# Antibody substitutions against a Pseudomonas DUF3077 protein

The target is a DUF3077 domain-containing protein from Pseudomonas, or possibly one domain of it.

Target sequence: MKQIVVPLSPAAMHRLDLDQCLPGDLEQCSLSAEHYQQLWDSGLIERLNRQLGCLIDEHEDASIQGAEALATAQALIEQTPLAPALKTSLLQLTTLARAKASGLFFYF

The site combines helix and loop, mainly from Trp40 to Ala62. The binder is an antibody Fv with a heavy chain (HC) and a light chain (LC), each numbered sequentially.

Starting design: VH: QVQLVQSGAEVKKPGASVKVSCKASGYTSIYVFMNWVRQAPRQGLEWMGMIAIVNGKTRYAQKFKDRVTMTRDTSTSTVYMELSSLRSEDTAVYYCARSPLDNNPSSALDYWGQGTLVTVSS VL: DIVMTQTPLSLSVTPGQPASISCRSSESVQDPFGINQLYWYLHKPGQPPQLLIYLASNRASGVPDRFSGSGSGTDFTLKISRVEAEDVGVYYCMQDKGLRYTFGGGTKVEIK

Folding the sequences together gives this model.
């Protein structure tokens, strides 16, 4: 199951790092196979990697953290042609990550 | 002005490891990749991998994946490339080269170190 | 890995004459946004490699206008309108699609 998550507090982020999350710790976007493939085919992952150095791949965990990095991620998502439901979910997660001073965590 | 200064030449025996350093100075952003490229005698350039300075995440060429380790020390603006289980065919000049995190001129290998000769001989 | 094939392997050029180097990739180096992820480098004797052309056709800072790049997708060309003595060295194309870099085999340019 492929997903992108936002821990909703510093404590939630710490628990995520330890694989010990509690109910309510995370907001998440579970990706259908079609949406997951679209992240790659659209070039969004490549642009995130090139501009932020996060090196997201299909085997290792990756994250985007920090106010400047998250603002860049939001702009790149806005610029990328994606299915409306997928783009809306990604923008909602990214807005939330920015509001909480948190991050986007990739479990691919 | 950006400069990349590498450690000096090394002579190693087969089976040993070598660790080459690359120190950055000048206008140095943490939003860069540091790449390692080598050239064996009478051969072309060969990319070995990269490290993202911002977070330390690495990506290695498949050929070197099991033998190379790249690390960085942000306090000294230095990156390291360690190559283990050395063979005579690892004799080469090893370069560090910077690529910025942007697709516009910044994604190219725009600044290169002077090179470090590593000689592997019995 | 994307294989980059350069031709010719070497050129011997009379000073002042043009030179043309071809680079062909095993698959398109164009990203989903239409950008050709292709670069040209010159490796002069006794120096580290230097960037000449980025994103197929843009000259790097300080590179003379006698150097030009063109092409798209899988077929790319570096042209030197008038070869000078300082242009001697080995020219490499490189692609970085998906942030996995591969170089061409190189083209040695000599003055005759």
């Amino acid at each position: 199951m492929k997903q992108i998550v936002v821990p909703l507090s510093p404590a939630a982020m710490h628990r995520l790092d330890l694989d010990q999350c509690l109910p309510g710790d995370l907001e998440q976007c579970s990706l259908s196979a079609e949406h997951y493939q679209q992240l790659w085919d659209s070039g969004l992952i490549e642009r995130l990697n090139r501009q932020l150095g996060c090196l997201i791949d299909e085997h290792e965990d990756a994250s985007i953290q920090g106010a400047e990095a998250l603002a860049t991620a939001q702009a790149l998502i806005e610029q990328t042609p994606l299915a409306p439901a997928l783009k809306t979910s990604l923008l909602q997660l990214t807005t939330l990550a920015r509001a909480k001073a948190s991050g986007l965590f990739f479990y691919f | 002005q950006v400069q990349l200064v590498q450690s000096g030449a090394e002579v190693k025996k087969p089976g040993a490891s070598v660790k080459v350093s690359c120190k950055a100075s000048g206008y140095t952003s943490i939003y860069v990749f540091m790449n390692w490229v080598r050239q064996a005698p009478r051969q072309g350039l060969e990319w070995m991998g990269m490290i993202a300075i911002v977070n330390g995440k690495t990506r290695y060429a498949q050929k070197f994946k099991d033998r190379v380790t790249m690390t960085r020390d942000t306090s000294t603006s230095t990156v390291y490339m360690e190559l283990s289980s050395l063979r005579s065919e690892d004799t080469a000049v090893y370069y560090c080269a910077r690529s910025p995190l942007d697709n516009n001129p910044s994604s190219a290998l725009d600044y290169w170190g002077q090179g470090t000769l590593v000689t592997v001989s019995s | 890995d994307i294989v980059m094939t350069q031709t010719p392997l070497s050129l011997s050029v009379t000073p002042g004459q043009p030179a043309s180097i071809s680079c062909r990739s095993s698959e398109s180096v164009q990203d989903p946004f239409g950008i050709n992820q292709l670069y040209w480098y010159l490796h002069k004797p006794g120096q580290p490699p230097q960037l000449l052309i980025y994103l197929a056709s843009n000259r790097a800072s300080g590179v003379p206008d006698r150097f030009s790049g063109s092409g798209s997708g899988t077929d790319f060309t570096l042209k030197i309108s008038r070869v000078e003595a300082e242009d001697v060295g080995v020219y490499y194309c490189m692609q970085d699609k998906g942030l996995r870099y591969t170089f061409g085999g190189g083209t040695k340019v000599e003055i005759k």

All structures and changes in binding described here are computational predictions, with no laboratory measurement behind them.

## LC Asp96Phe

LC Asp96, in CDR-L3, holds target Arg50 through a salt bridge and a backbone hydrogen bond. What happens with phenylalanine here?

Result: A large predicted loss against the starting design. Phe96 makes no lasting contact, and HC Phe33 and Ala52 lose their packing on target Gly53. The bulky ring may fit badly enough to shift the wider interface.

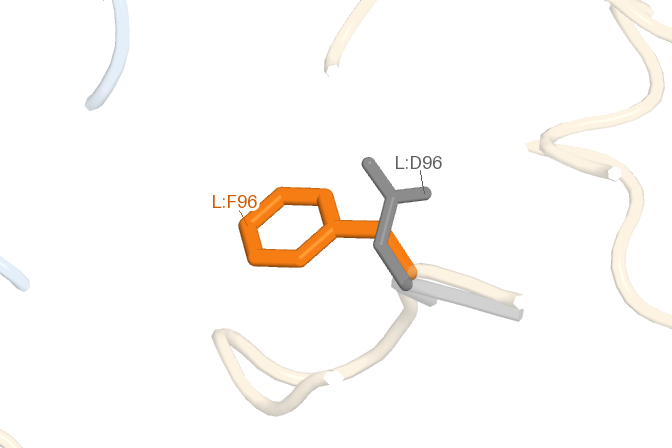
LC Asp96Phe, with the old binder overlaid on the new pose, the old side chain gray and the new orange; target residues, blue in other close-ups, are too distant to appear. Each close-up shows one of several predicted models, with close polar atoms joined by dashes; the text follows the consensus of the predictions, so the two can differ.

## HC Arg59Phe

In CDR-H2, HC Arg59 rests against target Leu55. How does an aromatic ring fare beside that leucine?

Result: The design ranks far lower than the start. It has no reliable pose, so contacts cannot explain the drop.

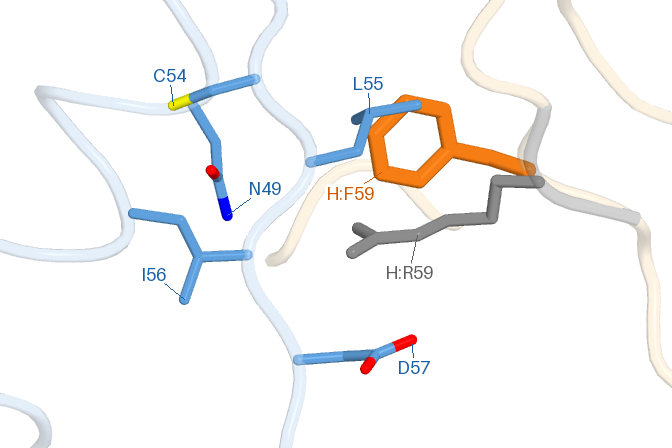
HC Arg59Phe laid onto the earlier pose, with target Asn49 and Cys54 through Asp57.

## LC Lys97Gln

LC Lys97, in CDR-L3, only grazes target Arg50. Does a neutral glutamine make a difference?

Result: The predicted effect is positive, and this becomes the best design so far. Gln97 just reaches target Glu46. HC Val54 and Pro105 gain packing on target Gly53 and Gln51, respectively, although some other contacts lapse. Removing a positive charge near Arg50 plausibly eases repulsion.

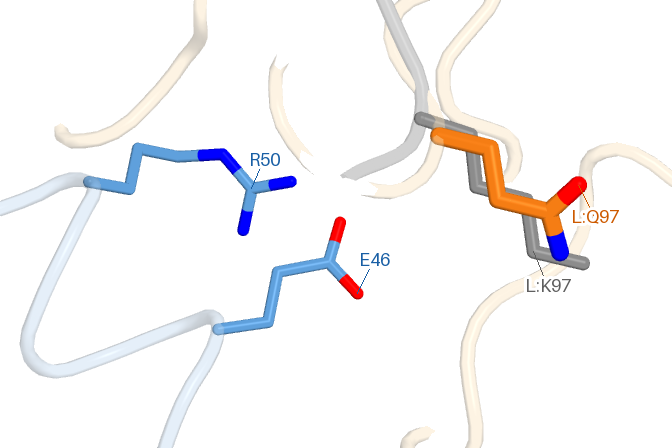
LC Lys97Gln with target Glu46 and Arg50.

## HC Asp102Gly

HC Asp102, in CDR-H3, has no consistent partner on the target. What follows from removing its side chain?

Result: A predicted gain, and the substitution is carried forward with LC Gln97. Gly102 forms a backbone-to-backbone hydrogen bond with target Arg50. HC Arg59 now lies against target Leu55 and hydrogen-bonds to the backbones of Leu55 and Ile56. Glycine's flexibility probably lets the loop settle closer.

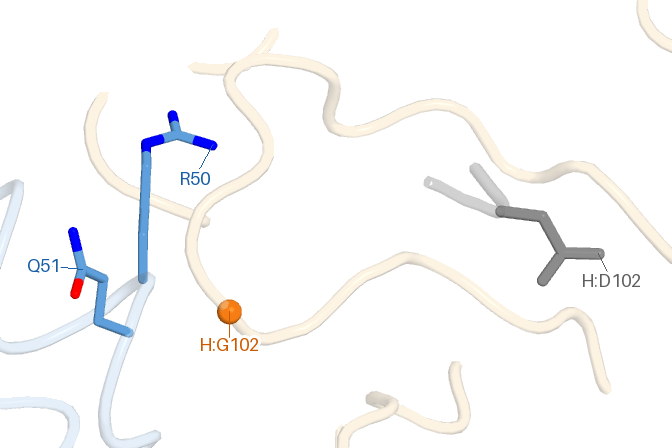
HC Asp102Gly with target Arg50 and Gln51, the old binder overlaid on the new pose.

## HC Phe33Met

The ring of HC Phe33, in CDR-H1, covers target Gly53 and Leu55. Can methionine, also hydrophobic, serve here?

Result: This is a poorer predicted binder than the best design so far. Met33 keeps Leu55 but loses Gly53, as does HC Ala52. Glycine leaves its backbone exposed, and a flat ring likely covers that surface better than a flexible chain.

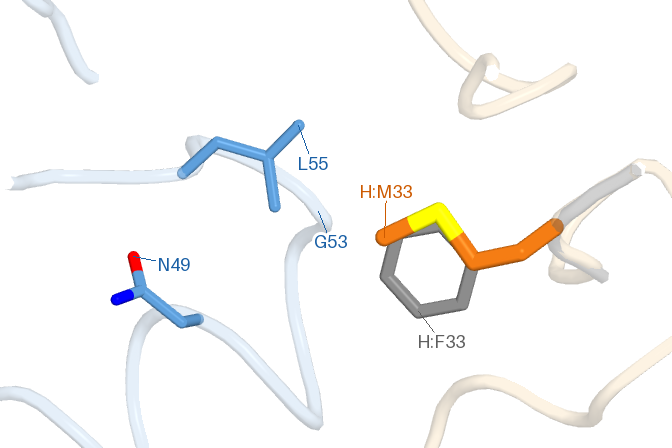
HC Phe33Met with target Asn49, Gly53 and Leu55.

## HC Phe33Gly

What if HC Phe33, lying across target Gly53 and Leu55, becomes glycine instead?

Result: The predicted effect is strongly negative. Gly33 has no stable contact, and HC Ala52 and Leu101 also come away from target Gly53. New CDR-H3 backbone hydrogen bonds to target Arg50 do not compensate. The ring appears to support its neighbours' packing as well as its own.

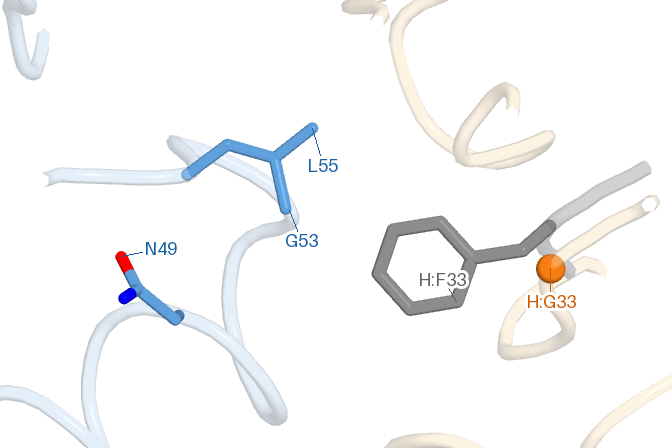
HC Phe33Gly with target Asn49, Gly53 and Leu55.

## HC Arg59Asn

In the best design so far, HC Arg59 leans on target Leu55 and hydrogen-bonds to the Leu55 and Ile56 backbones. How does a shorter polar side chain compare?

Result: The substitution is expected to reduce affinity sharply. Asn59 scarcely reaches Leu55. LC Leu99 loses that residue too, and LC Arg100 loses its salt bridge with target Asp57. Arginine seems to combine reach with hydrogen-bond donors in a way that neither asparagine nor phenylalanine can.

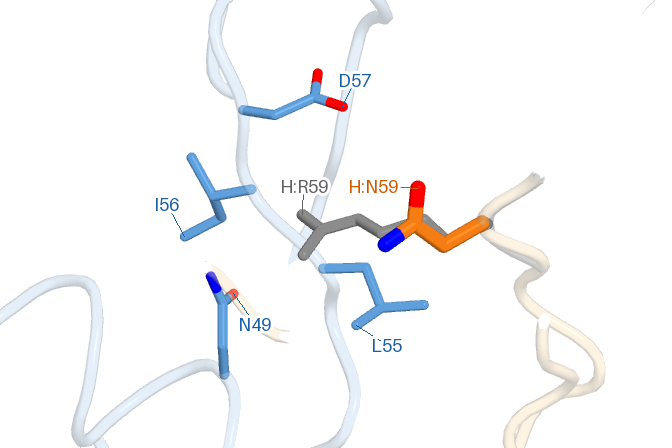
HC Arg59Asn with target Asn49, Leu55, Ile56 and Asp57.

## HC Leu101Asp

HC Leu101, in CDR-H3, sits against target Leu52 and Gly53. What does an acidic residue do there?

Result: The design ranks lower. Asp101 finds no steady partner, and HC Asn103 loses its packing on target Gln51. A carboxylate is costly to remove from water, which probably makes it a poor match for this uncharged patch.

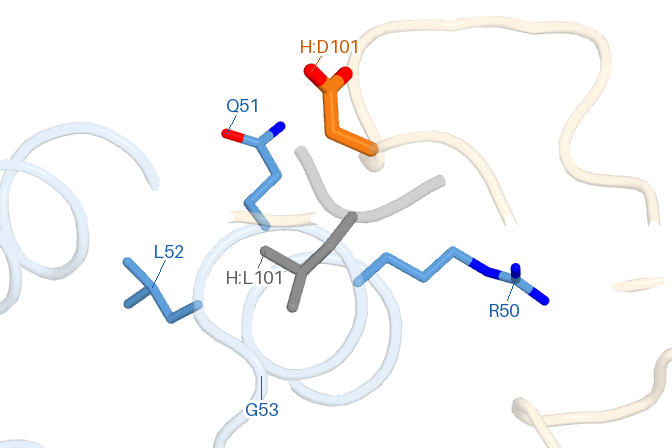
HC Leu101Asp with target Arg50 through Gly53.

## HC Leu101Asn

Asparagine is close to leucine in size, polar but uncharged. Can it replace HC Leu101 against target Leu52 and Gly53?

Result: A predicted loss. Asn101 contacts target Gln51 and hydrogen-bonds to its backbone, but the leucine's packing is gone, as are the hydrogen bonds from HC Arg59. Since both polar replacements rank lower, hydrophobic contact is likely what matters here.

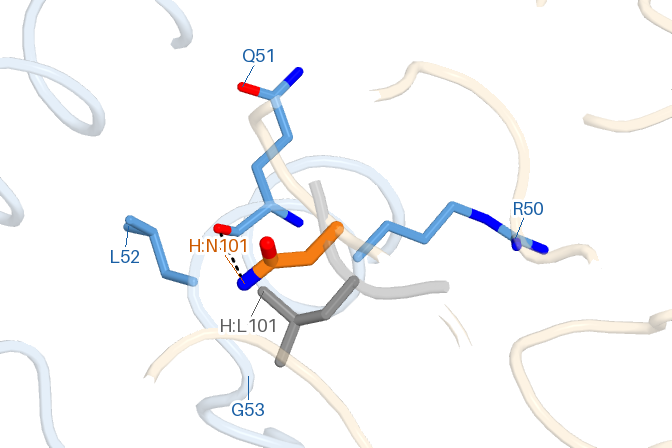
HC Leu101Asn with target Arg50 through Gly53.

## HC Lys57Asn

HC Lys57, in CDR-H2, lies along target Leu55 and hydrogen-bonds to the backbone of target Asp61. What changes with asparagine?

Result: The predicted effect is about neutral, and Lys57 stays. Asn57 bonds to the backbone of target Gly53 instead, which may offset the lost contacts.

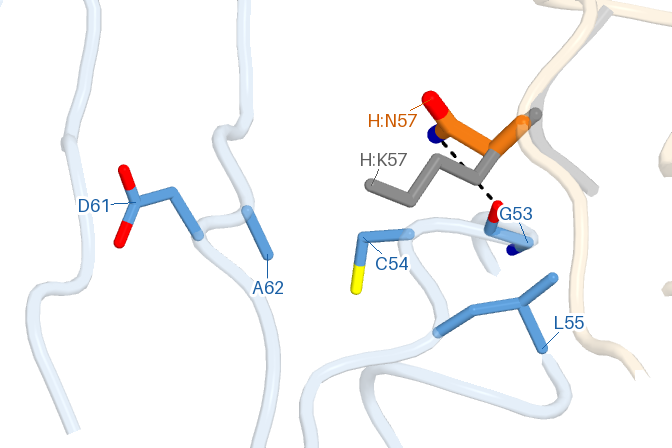
HC Lys57Asn with target Gly53, Cys54, Leu55, Asp61 and Ala62.

## HC Gly102Arg

HC Gly102 pairs its backbone with that of target Arg50. How does adding a long, positive side chain affect the design?

Result: It becomes a poorer predicted binder. Arg102 keeps the backbone bond and adds a salt bridge with target Glu68, yet HC Leu101 slips off target Gly53 and HC Asn103 off Gln51. Glycine outranks both aspartate and arginine, suggesting that a side chain here hinders the loop's fit.

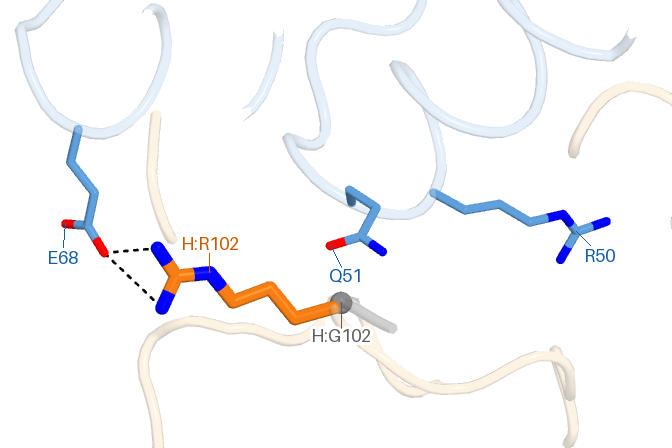
HC Gly102Arg with target Arg50, Gln51 and Glu68.

## HC Asn103Pro

HC Asn103, in CDR-H3, rests on target Gln51. What does proline do in its place?

Result: The substitution is expected to enhance affinity and joins the best design so far. Pro103 keeps the Gln51 contact, and HC Leu101 now meets Gln51 too. Proline restricts the backbone and may hold the loop in a shape suited to the site.

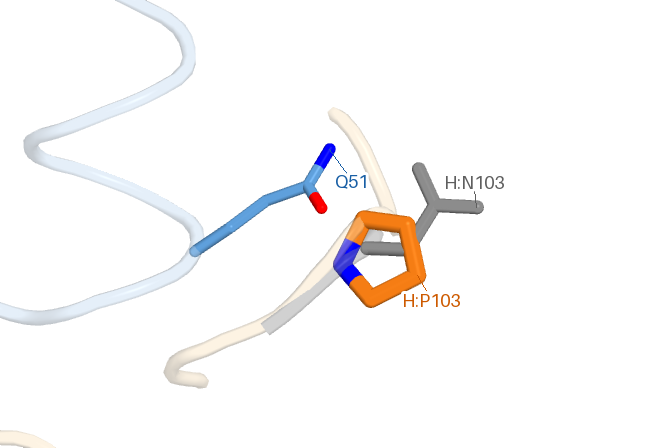
HC Asn103Pro with target Gln51.

## HC Pro105Leu

Further along CDR-H3, HC Pro105 only brushes target Arg50. How does the larger leucine fare?

Result: The predicted effect is negative, so Pro105 remains. Leu105 makes the same marginal contact, while LC Leu99 loses target Leu55. The contacts explain little, though proline may help to shape the loop.

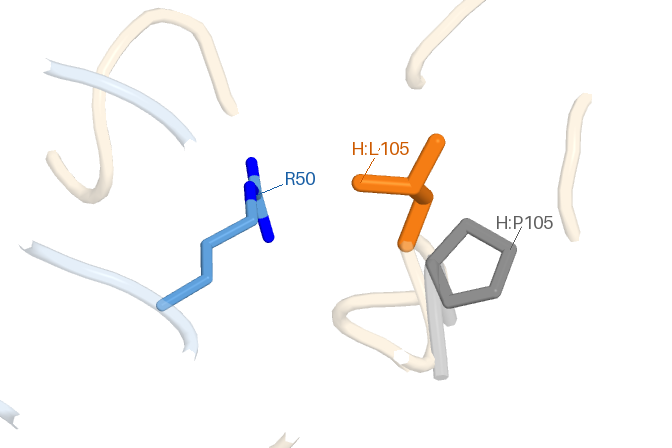
HC Pro105Leu with target Arg50.

## LC Asp96Val

LC Asp96 still forms its salt bridge with target Arg50. What happens with a small, nonpolar valine?

Result: The design ranks about the same, and Asp96 is retained. Val96 hardly meets Arg50, but LC Gln37 gains a hydrogen bond to it, perhaps compensating. The salt bridge therefore looks dispensable here. This points to bulk as the trouble with phenylalanine, although the two substitutions are made in different backgrounds.

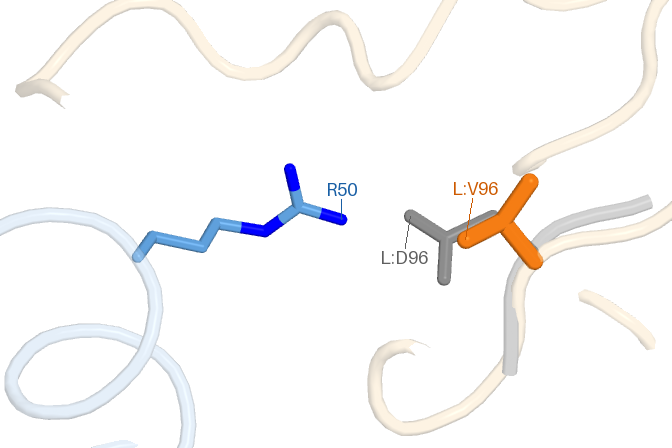
LC Asp96Val with target Arg50.

## LC Lys97Gln, HC Asp102Gly and HC Asn103Pro together

The best design overall carries these three substitutions. It ranks far higher than the start, and its interface is predicted with confidence.

Final design: VH: QVQLVQSGAEVKKPGASVKVSCKASGYTSIYVFMNWVRQAPRQGLEWMGMIAIVNGKTRYAQKFKDRVTMTRDTSTSTVYMELSSLRSEDTAVYYCARSPLGPNPSSALDYWGQGTLVTVSS VL: DIVMTQTPLSLSVTPGQPASISCRSSESVQDPFGINQLYWYLHKPGQPPQLLIYLASNRASGVPDRFSGSGSGTDFTLKISRVEAEDVGVYYCMQDQGLRYTFGGGTKVEIK

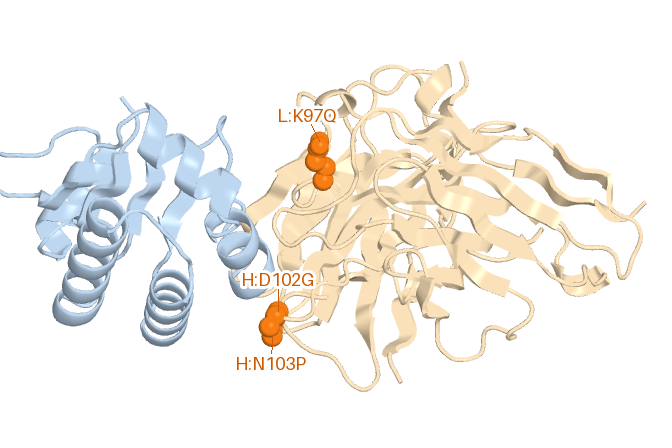
The whole final complex, target pale blue and binder pale orange, with the side chains that differ from the start as orange spheres.

## What this target wants from a binder

The predictions favor close coverage of the target stretch from Arg50 to Ile56. That means an aromatic ring at HC 33 over Gly53 and Leu55, a hydrophobic side chain at HC 101 against Gln51, Leu52 and Gly53, and arginine at HC 59 to reach the Leu55 and Ile56 backbones.

In CDR-H3, they favor glycine at HC 102, bonded to the backbone of target Arg50, and prolines at HC 103 and 105, probably for loop shape. Near Arg50, neutral glutamine is preferred to lysine at LC 97. There is some latitude at HC 57, which accepts asparagine, and at LC 96, which accepts valine.

The predictions disfavor removing the HC 33 ring, making HC 101 polar, replacing HC Arg59 and placing a bulky ring at LC 96. An added salt bridge, as from arginine at HC 102, need not bring a predicted gain when neighbouring packing is lost.